Interviewer: A phenylalanine, flanked by leucines on one helix, marks this site on a GFO/IDH/MocA-like oxidoreductase domain-containing protein from Actinokineospora.

The target is: MAERGPWAGANARWLSGALLGGPYSTSRWRHGGGALADVGPHVVDLLDAALGAVVDVPVAHHAEPDLWNVVLAHDSGATSALTLSMRMPLRPTVTEVDVYGDGGRLVLSGRATRADQCYALLLDDFTGMVRAGRVRHALDAGRGLRVQRTLDRVGAALAAV

The starting 87-residue minibinder is: MSDEEIKKMLREIFKIVDESESPEEAFYKVYKLIKKWVKELKDEEDKKLREIFEDILEYMEEAKKNGQYPTVKYILLISFKYYYFYV

Predicted structure:
């Protein structure tokens, strides 16, 4: 993470065709909740870490094909926007995050680590907690719940039209 | 328990997520499974593992009370944040 903060805003995109074919294409809950439910937590977690806690969701919109557009307001005063889909026939998958402010622009694109490697590292981190005698971890369930609370606000904003 | 045995337990959780028809279904199945494990993990050598699972259950109870059903992988650890943007 660059020391060129604080950041004024960010734009994030995660666009894939994962629900059009492949291992997840038959998952009913993923077709119902789509990209917001499956990859939204990762994007929200990143934006929360970069810009501060989410305090409001001014705009949220969902349309075909599994296309989610959300604006987030952060306690730092920053604004972010995210665009997600898992039914967009793009190859390769688009994963891009732009952060910007007085320090300029930082672009994060692609994935440094494959998903299966991320799961393997999760398992190592968990067993590492056991061996170190620690119950807390920066990425533990408490962090996950915080992220889920933001997603619930997105859901509420979507219901308000 | 060995590290590999613990990892096998966690992979069972991931299988439940893959096989469940909704996040709510997966959540309740995982909740019951972890409760069962906490009752079974009685040996002193497994005390820390039991404590970690007990902490996870506390967060799951809070999520349930608020009508929240986070995906199971976020209940364990958020894996992608660290590695998605780490070069």
């Amino acid at each position: 993470m660059a020391e060129r903060g604080p950041w004024a805003g960010a734009n994030a995109r995660w666009l894939s065709g994962a629900l059009l074919g492949g291992p997840y294409s038959t998952s009913r809950w993923r077709h119902g909740g789509g990209a917001l439910a499956d990859v939204g937590p990762h994007v929200v977690d990143l934006l929360d870490a970069a810009l501060g806690a989410v305090v409001d969701v001014p705009v949220a919109h969902h349309a075909e094909p599994d296309l989610w557009n959300v604006v987030l307001a952060h306690d730092s005063g920053a604004t972010s926007a995210l665009t997600l889909s898992m039914r967009m026939p793009l190859r390769p998958t688009v994963t891009e995050v732009d952060v910007y402010g007085d320090g300029g622009r930082l672009v994060l694109s692609g994935r440094a680590t494959r998903a299966d490697q991320c799961y393997a590292l999760l398992l190592d981190d968990f067993t590492g907690m056991v061996r170190a005698g620690r119950v807390r971890h920066a990425l533990d369930a408490g962090r996950g719940l915080r992220v889920q609370r933001t997603l619930d606000r997105v859901g509420a904003a979507l219901a308000a039209v | 328990m060995s590290d590999e045995e613990i990892k096998k337990m966690l992979r069972e959780i991931f299988k439940i997520v893959d096989e469940s028809e909704s996040p709510e279904e997966a959540f309740y199945k995982v909740y019951k499974l972890i409760k069962k494990w906490v009752k079974e993990l009685k040996d002193e050598e497994d005390k820390k593992l039991r404590e970690i699972f007990e902490d996870i259950l506390e967060y799951m109870e809070e999520a349930k009370k608020n009508g929240q059903y986070p995906t199971v992988k976020y209940i364990l650890l958020i894996s992608f944040k660290y590695y998605y943007f780490y070069v």

How is a swap in the binder judged?

Designer: Against the template, the best design so far. Structures and outcomes alike are computed by a structure prediction model, with nothing measured in a lab.

Interviewer: Take Leu77 to Glu and Phe80 to Pro. Is that variant a stronger binder?

Designer: No, it's predicted to be weaker. Leu77 lies against the target's Leu122 and Phe126. Glu hydrogen-bonds to the target's His42 but leaves Phe126, Pro80 gives up His42 and Cys118, and the pose shifts. Lost hydrophobic cover may contribute.

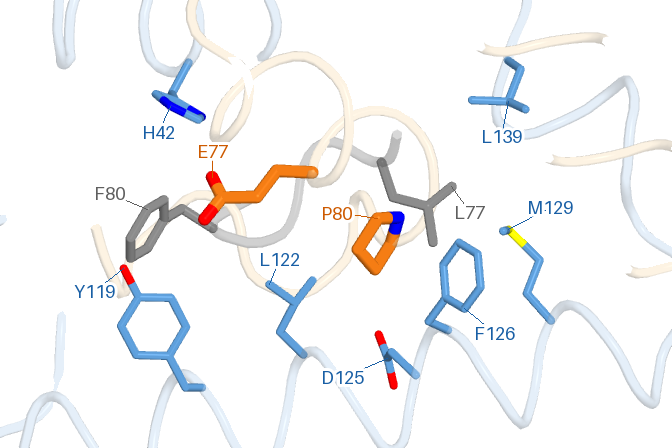
Leu77 to Glu and Phe80 to Pro near the target's His42 and Phe126, with old side chains gray, new ones orange and target residues blue. Each close-up shows one of several predicted models, with close polar atoms joined by dashes; only those that persist from model to model count as bonds in the text.

Interviewer: Are Asp3 to His, Phe14 to Val, Glu51 to Gln and Asp55 to Asn an upgrade?

Designer: No, a large predicted downgrade, with no reliable placement. The template's Asp3 and Asp55 form salt bridges with the target's Arg131 and Arg136. Removing both while shrinking Phe14 may be too much.

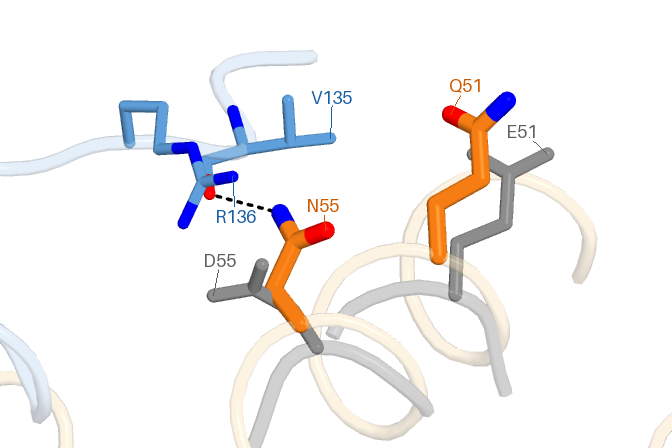
Asp55 to Asn and Glu51 to Gln beside the target's Val135 and Arg136.

Interviewer: Do Leu10 to Met, Phe14 to Tyr, Leu76 to Ile and Lys81 to Leu strengthen binding?

Designer: No, predicted binding gets far weaker, and the pose is uncertain. Three swaps look mild, but Leu81 removes a positive charge beside the target's Asp45, making it one suspect.

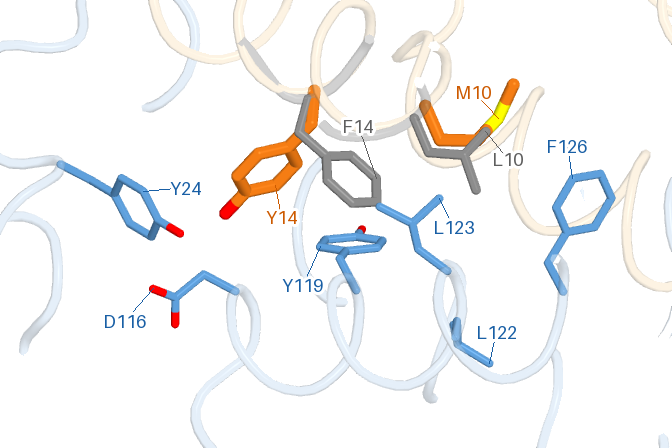
Phe14 to Tyr and Leu10 to Met near the target's Tyr119, Leu123 and Phe126.

Interviewer: Would Leu10 to Phe, Glu51 to Pro, Tyr59 to Gln and Lys81 to Gly strengthen the grip?

Designer: No, the modelled grip weakens greatly. Gln59 loses tyrosine's hydrogen bond to the target's Arg136, Gly81 leaves Asp45, and the binder shifts. Proline may also distort its third helix.

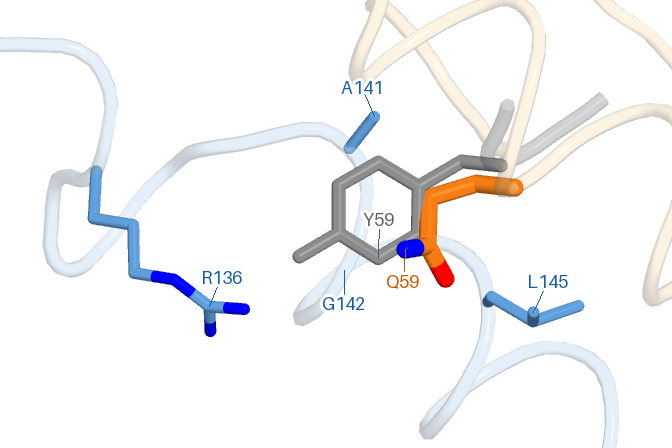
Tyr59 to Gln near the target's Arg136, Ala141 and Gly142.

Interviewer: Do Ser79 to Leu and Lys81 to Asn make a stronger binder?

Designer: No, a far weaker one in prediction, without a trustworthy pose. Leu may crowd serine's spot against the target's Cys118 and Leu122, and position 81 again loses its charge.

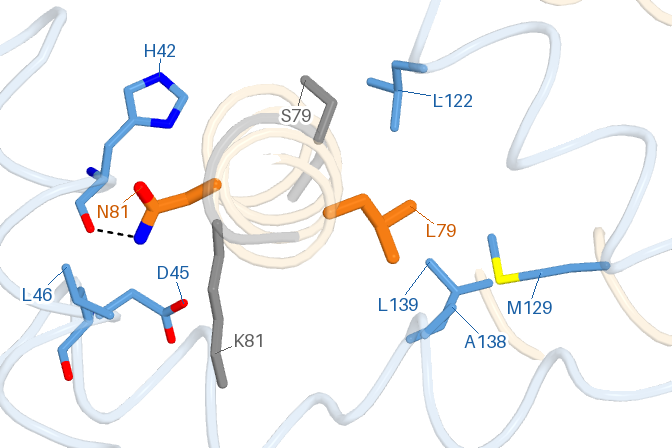
Lys81 to Asn and Ser79 to Leu near the target's Asp45 and Leu122.

Interviewer: Are Pro70 to Leu and Lys81 to Arg an upgrade?

Designer: Yes, a predicted upgrade, and both enter the template. Position 70 moves from the target's Gln148 onto Trp29, a broad ring suited to leucine. Arg81 forms a salt bridge with the target's Asp45, where lysine only made contact, despite the like charge of Arg143 nearby. Either swap could be responsible.

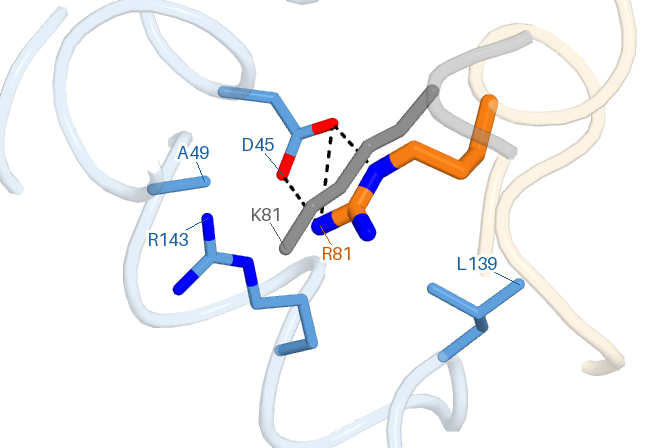
Lys81 to Arg among the target's Asp45, Leu139 and Arg143.

Interviewer: Do Phe14 to Lys and Ile78 to Phe strengthen binding?

Designer: No, predicted binding stays about the same, so the template stands. Phe78 keeps the backbone hydrogen bond to the target's Leu139 and reaches Pro41 and Val147. Lys14 keeps the target's Tyr119 but loses Leu123. Gain and loss may cancel.

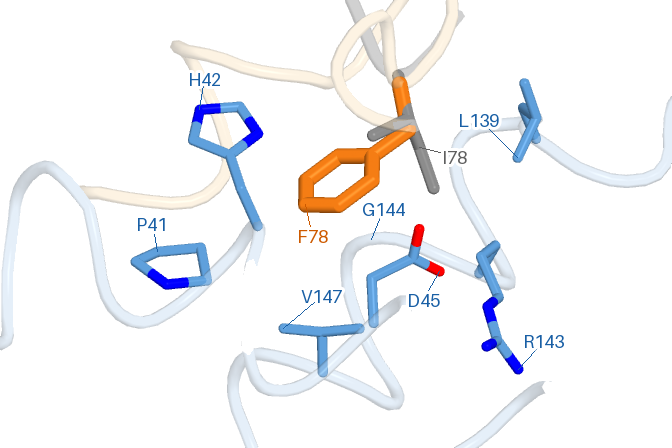
Ile78 to Phe near the target's Pro41, Leu139 and Val147.

Interviewer: Would Asp55 to Asn with Ile78 to Phe strengthen the grip?

Designer: Yes, it's predicted to, and both are kept. Asn55 sacrifices the salt bridge to the target's Arg136, while Phe78 extends to Pro41, Asp45 and Val147. The binder's Tyr74 also gains a hydrogen bond to the target's Gln148. Fuller packing plausibly helps, though Phe78 never appears alone.

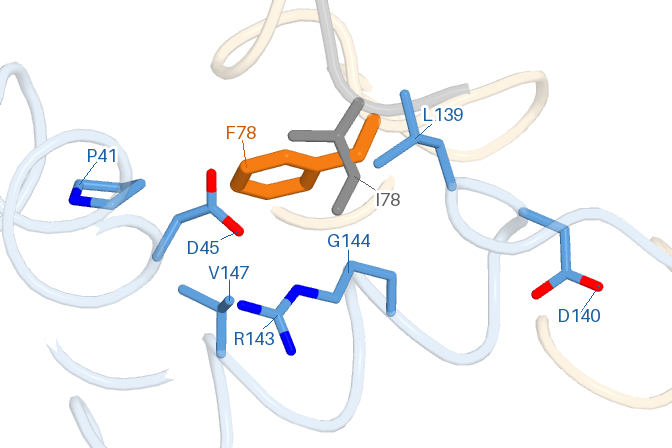
Ile78 to Phe among the target's Pro41, Asp45, Gly144 and Val147.

Interviewer: Is the variant with Thr71 to Ile and Tyr83 to Pro stronger?

Designer: No, it's expected to bind about as well, and isn't kept. Ile71 trades the target's Gln148 for Gly144 and Leu145. Pro83, lacking an amide hydrogen, loses the backbone bond to the target's Thr113 and touches only Cys118.

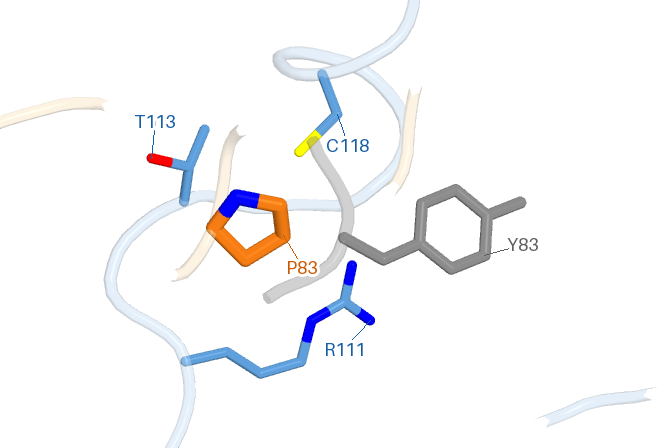
Tyr83 to Pro near the target's Thr113 and Cys118, with the old binder laid onto the new pose.

Interviewer: Are Leu10 to Tyr, Phe14 to Leu, Asn55 to His and Phe80 to Thr an upgrade?

Designer: No, a predicted downgrade. His55 gains a hydrogen bond to the target's Arg136, but Tyr10 leaves Phe126, Leu14 leaves Leu123 and Thr80 leaves Pro41. The lost packing probably outweighs that bond.

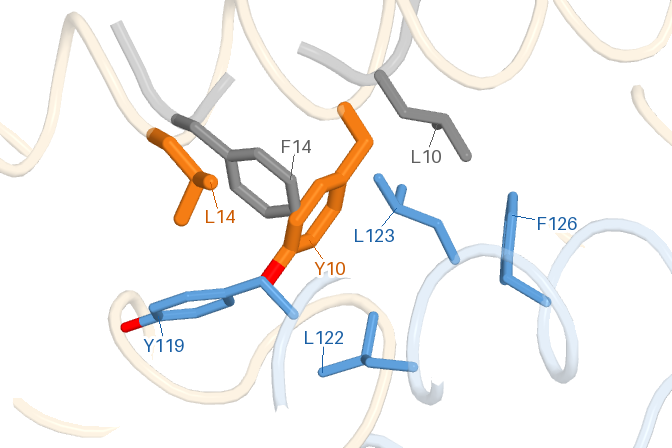
Leu10 to Tyr and Phe14 to Leu along the target's Tyr119, Leu123 and Phe126.

Interviewer: Do Thr71 to Leu and Tyr83 to Ser strengthen binding?

Designer: No, computed binding hardly moves, and the template stays. Leu71 sits as isoleucine does. Ser83 keeps a backbone bond to the target's Thr113 but sheds the ring's packing, suggesting that ring is dispensable or position 71 compensates.

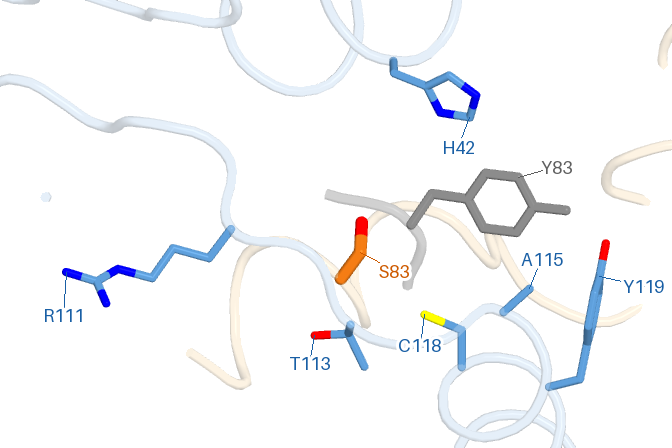
Tyr83 to Ser near the target's Thr113, Ala115 and Cys118.

Interviewer: Would Phe14 to Lys, Glu51 to Lys, Gln68 to Asn and Phe85 to Pro strengthen the grip?

Designer: Yes, the predicted grip strengthens, and all four carry forward. Asn68 preserves the hydrogen bond to the target's Asp152, Lys14 retains only Tyr119, Lys51 merely grazes Val135, and Pro85 abandons phenylalanine's packing. Those contacts don't explain the gain, though elsewhere the binder's Glu21 pairs with the target's Arg28.

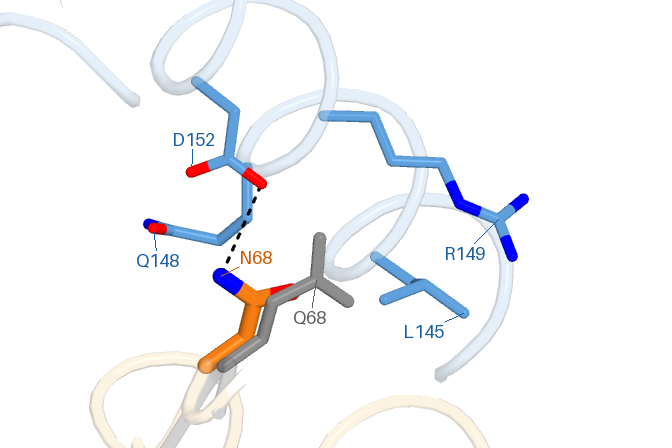
Gln68 to Asn beside the target's Gln148 and Asp152.

Interviewer: Do Leu70 to Phe, Phe78 to Tyr, Tyr83 to Arg and Tyr84 to Arg make a stronger binder?

Designer: No, it's predicted to be much weaker. Phe70 keeps the target's Trp29, and Tyr78 adds a hydrogen bond to Pro41's backbone, but both arginines lose nearly all contact. Charge probably suits Tyr84's spot on the target's Leu46 and Leu108 poorly.

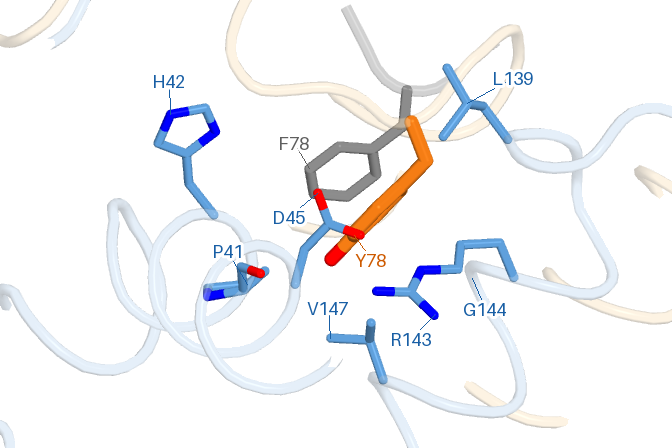
Phe78 to Tyr near the target's Pro41, Asp45 and Leu139.

Interviewer: Are Leu10 to Arg and Val87 to Phe an upgrade?

Designer: No, a steep predicted downgrade, with no dependable pose. Arginine brings charge to leucine's seat on the target's Leu123 and Phe126, and phenylalanine may overfill valine's place by Leu46 and Leu108.

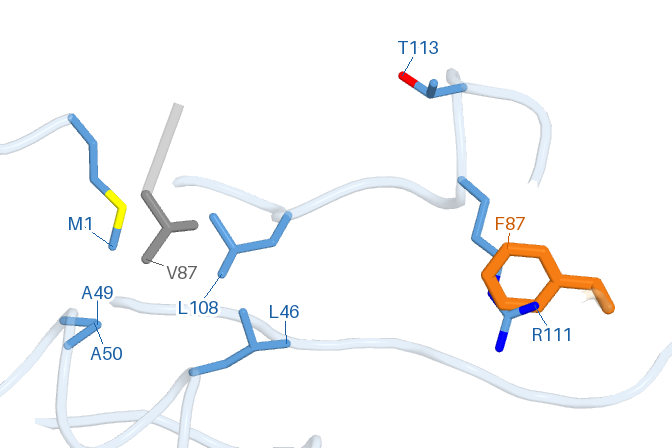
Val87 to Phe near the target's Leu46 and Leu108, with the variant laid onto the earlier design's pose.

Interviewer: Do Tyr59 to Glu and Tyr82 to Phe strengthen binding?

Designer: No, predicted binding gets weaker. Glu59 turns a hydrogen bond with the target's Arg136 into a salt bridge. Phe82 keeps its packing but lacks the hydroxyl for bonding to the target's Asp125, a possible cost.

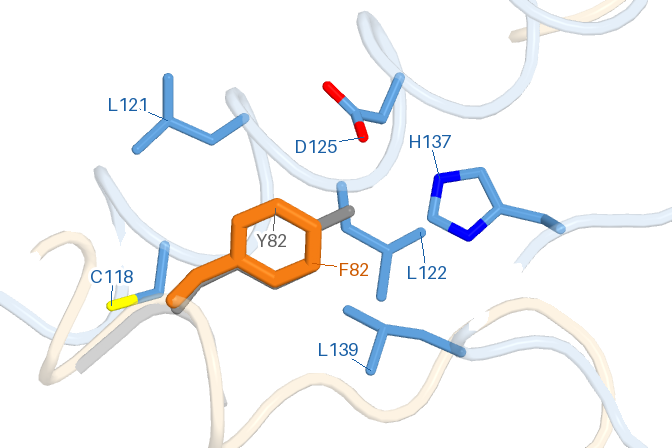
Tyr82 to Phe near the target's Leu122, Asp125 and Leu139.

Interviewer: Which design comes out best?

Designer: The template from the twelfth trial, with a confidently modelled interface and far better predicted binding than the start.

Its sequence is: MSDEEIKKMLREIKKIVDESESPEEAFYKVYKLIKKWVKELKDEEDKKLRKIFENILEYMEEAKKNGNYLTVKYILLFSFRYYYPYV

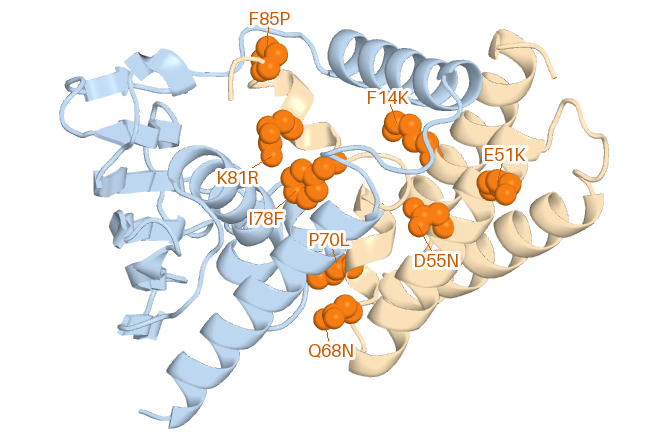
The whole final complex, target pale blue and binder pale orange, with side chains that differ from the start as orange spheres.

Interviewer: What does this target want?

Designer: The predictions favor hydrophobic binder residues at 10, 52 and 77 around the target's Phe126, leucine at 70 on Trp29, and phenylalanine at 78, backbone-bonded to Leu139. They favor Arg81 facing the target's Asp45, tyrosines at 59 and 82 bonding to Arg136 and Asp125, and Tyr84 and Val87 against Leu46 and Leu108. Positions 14, 71 and 83 look more forgiving. Since swaps come in groups, the cautions are inferences: avoid charge at 10, 77 or 84, extra bulk at 79 or 87, and a neutral residue at 81.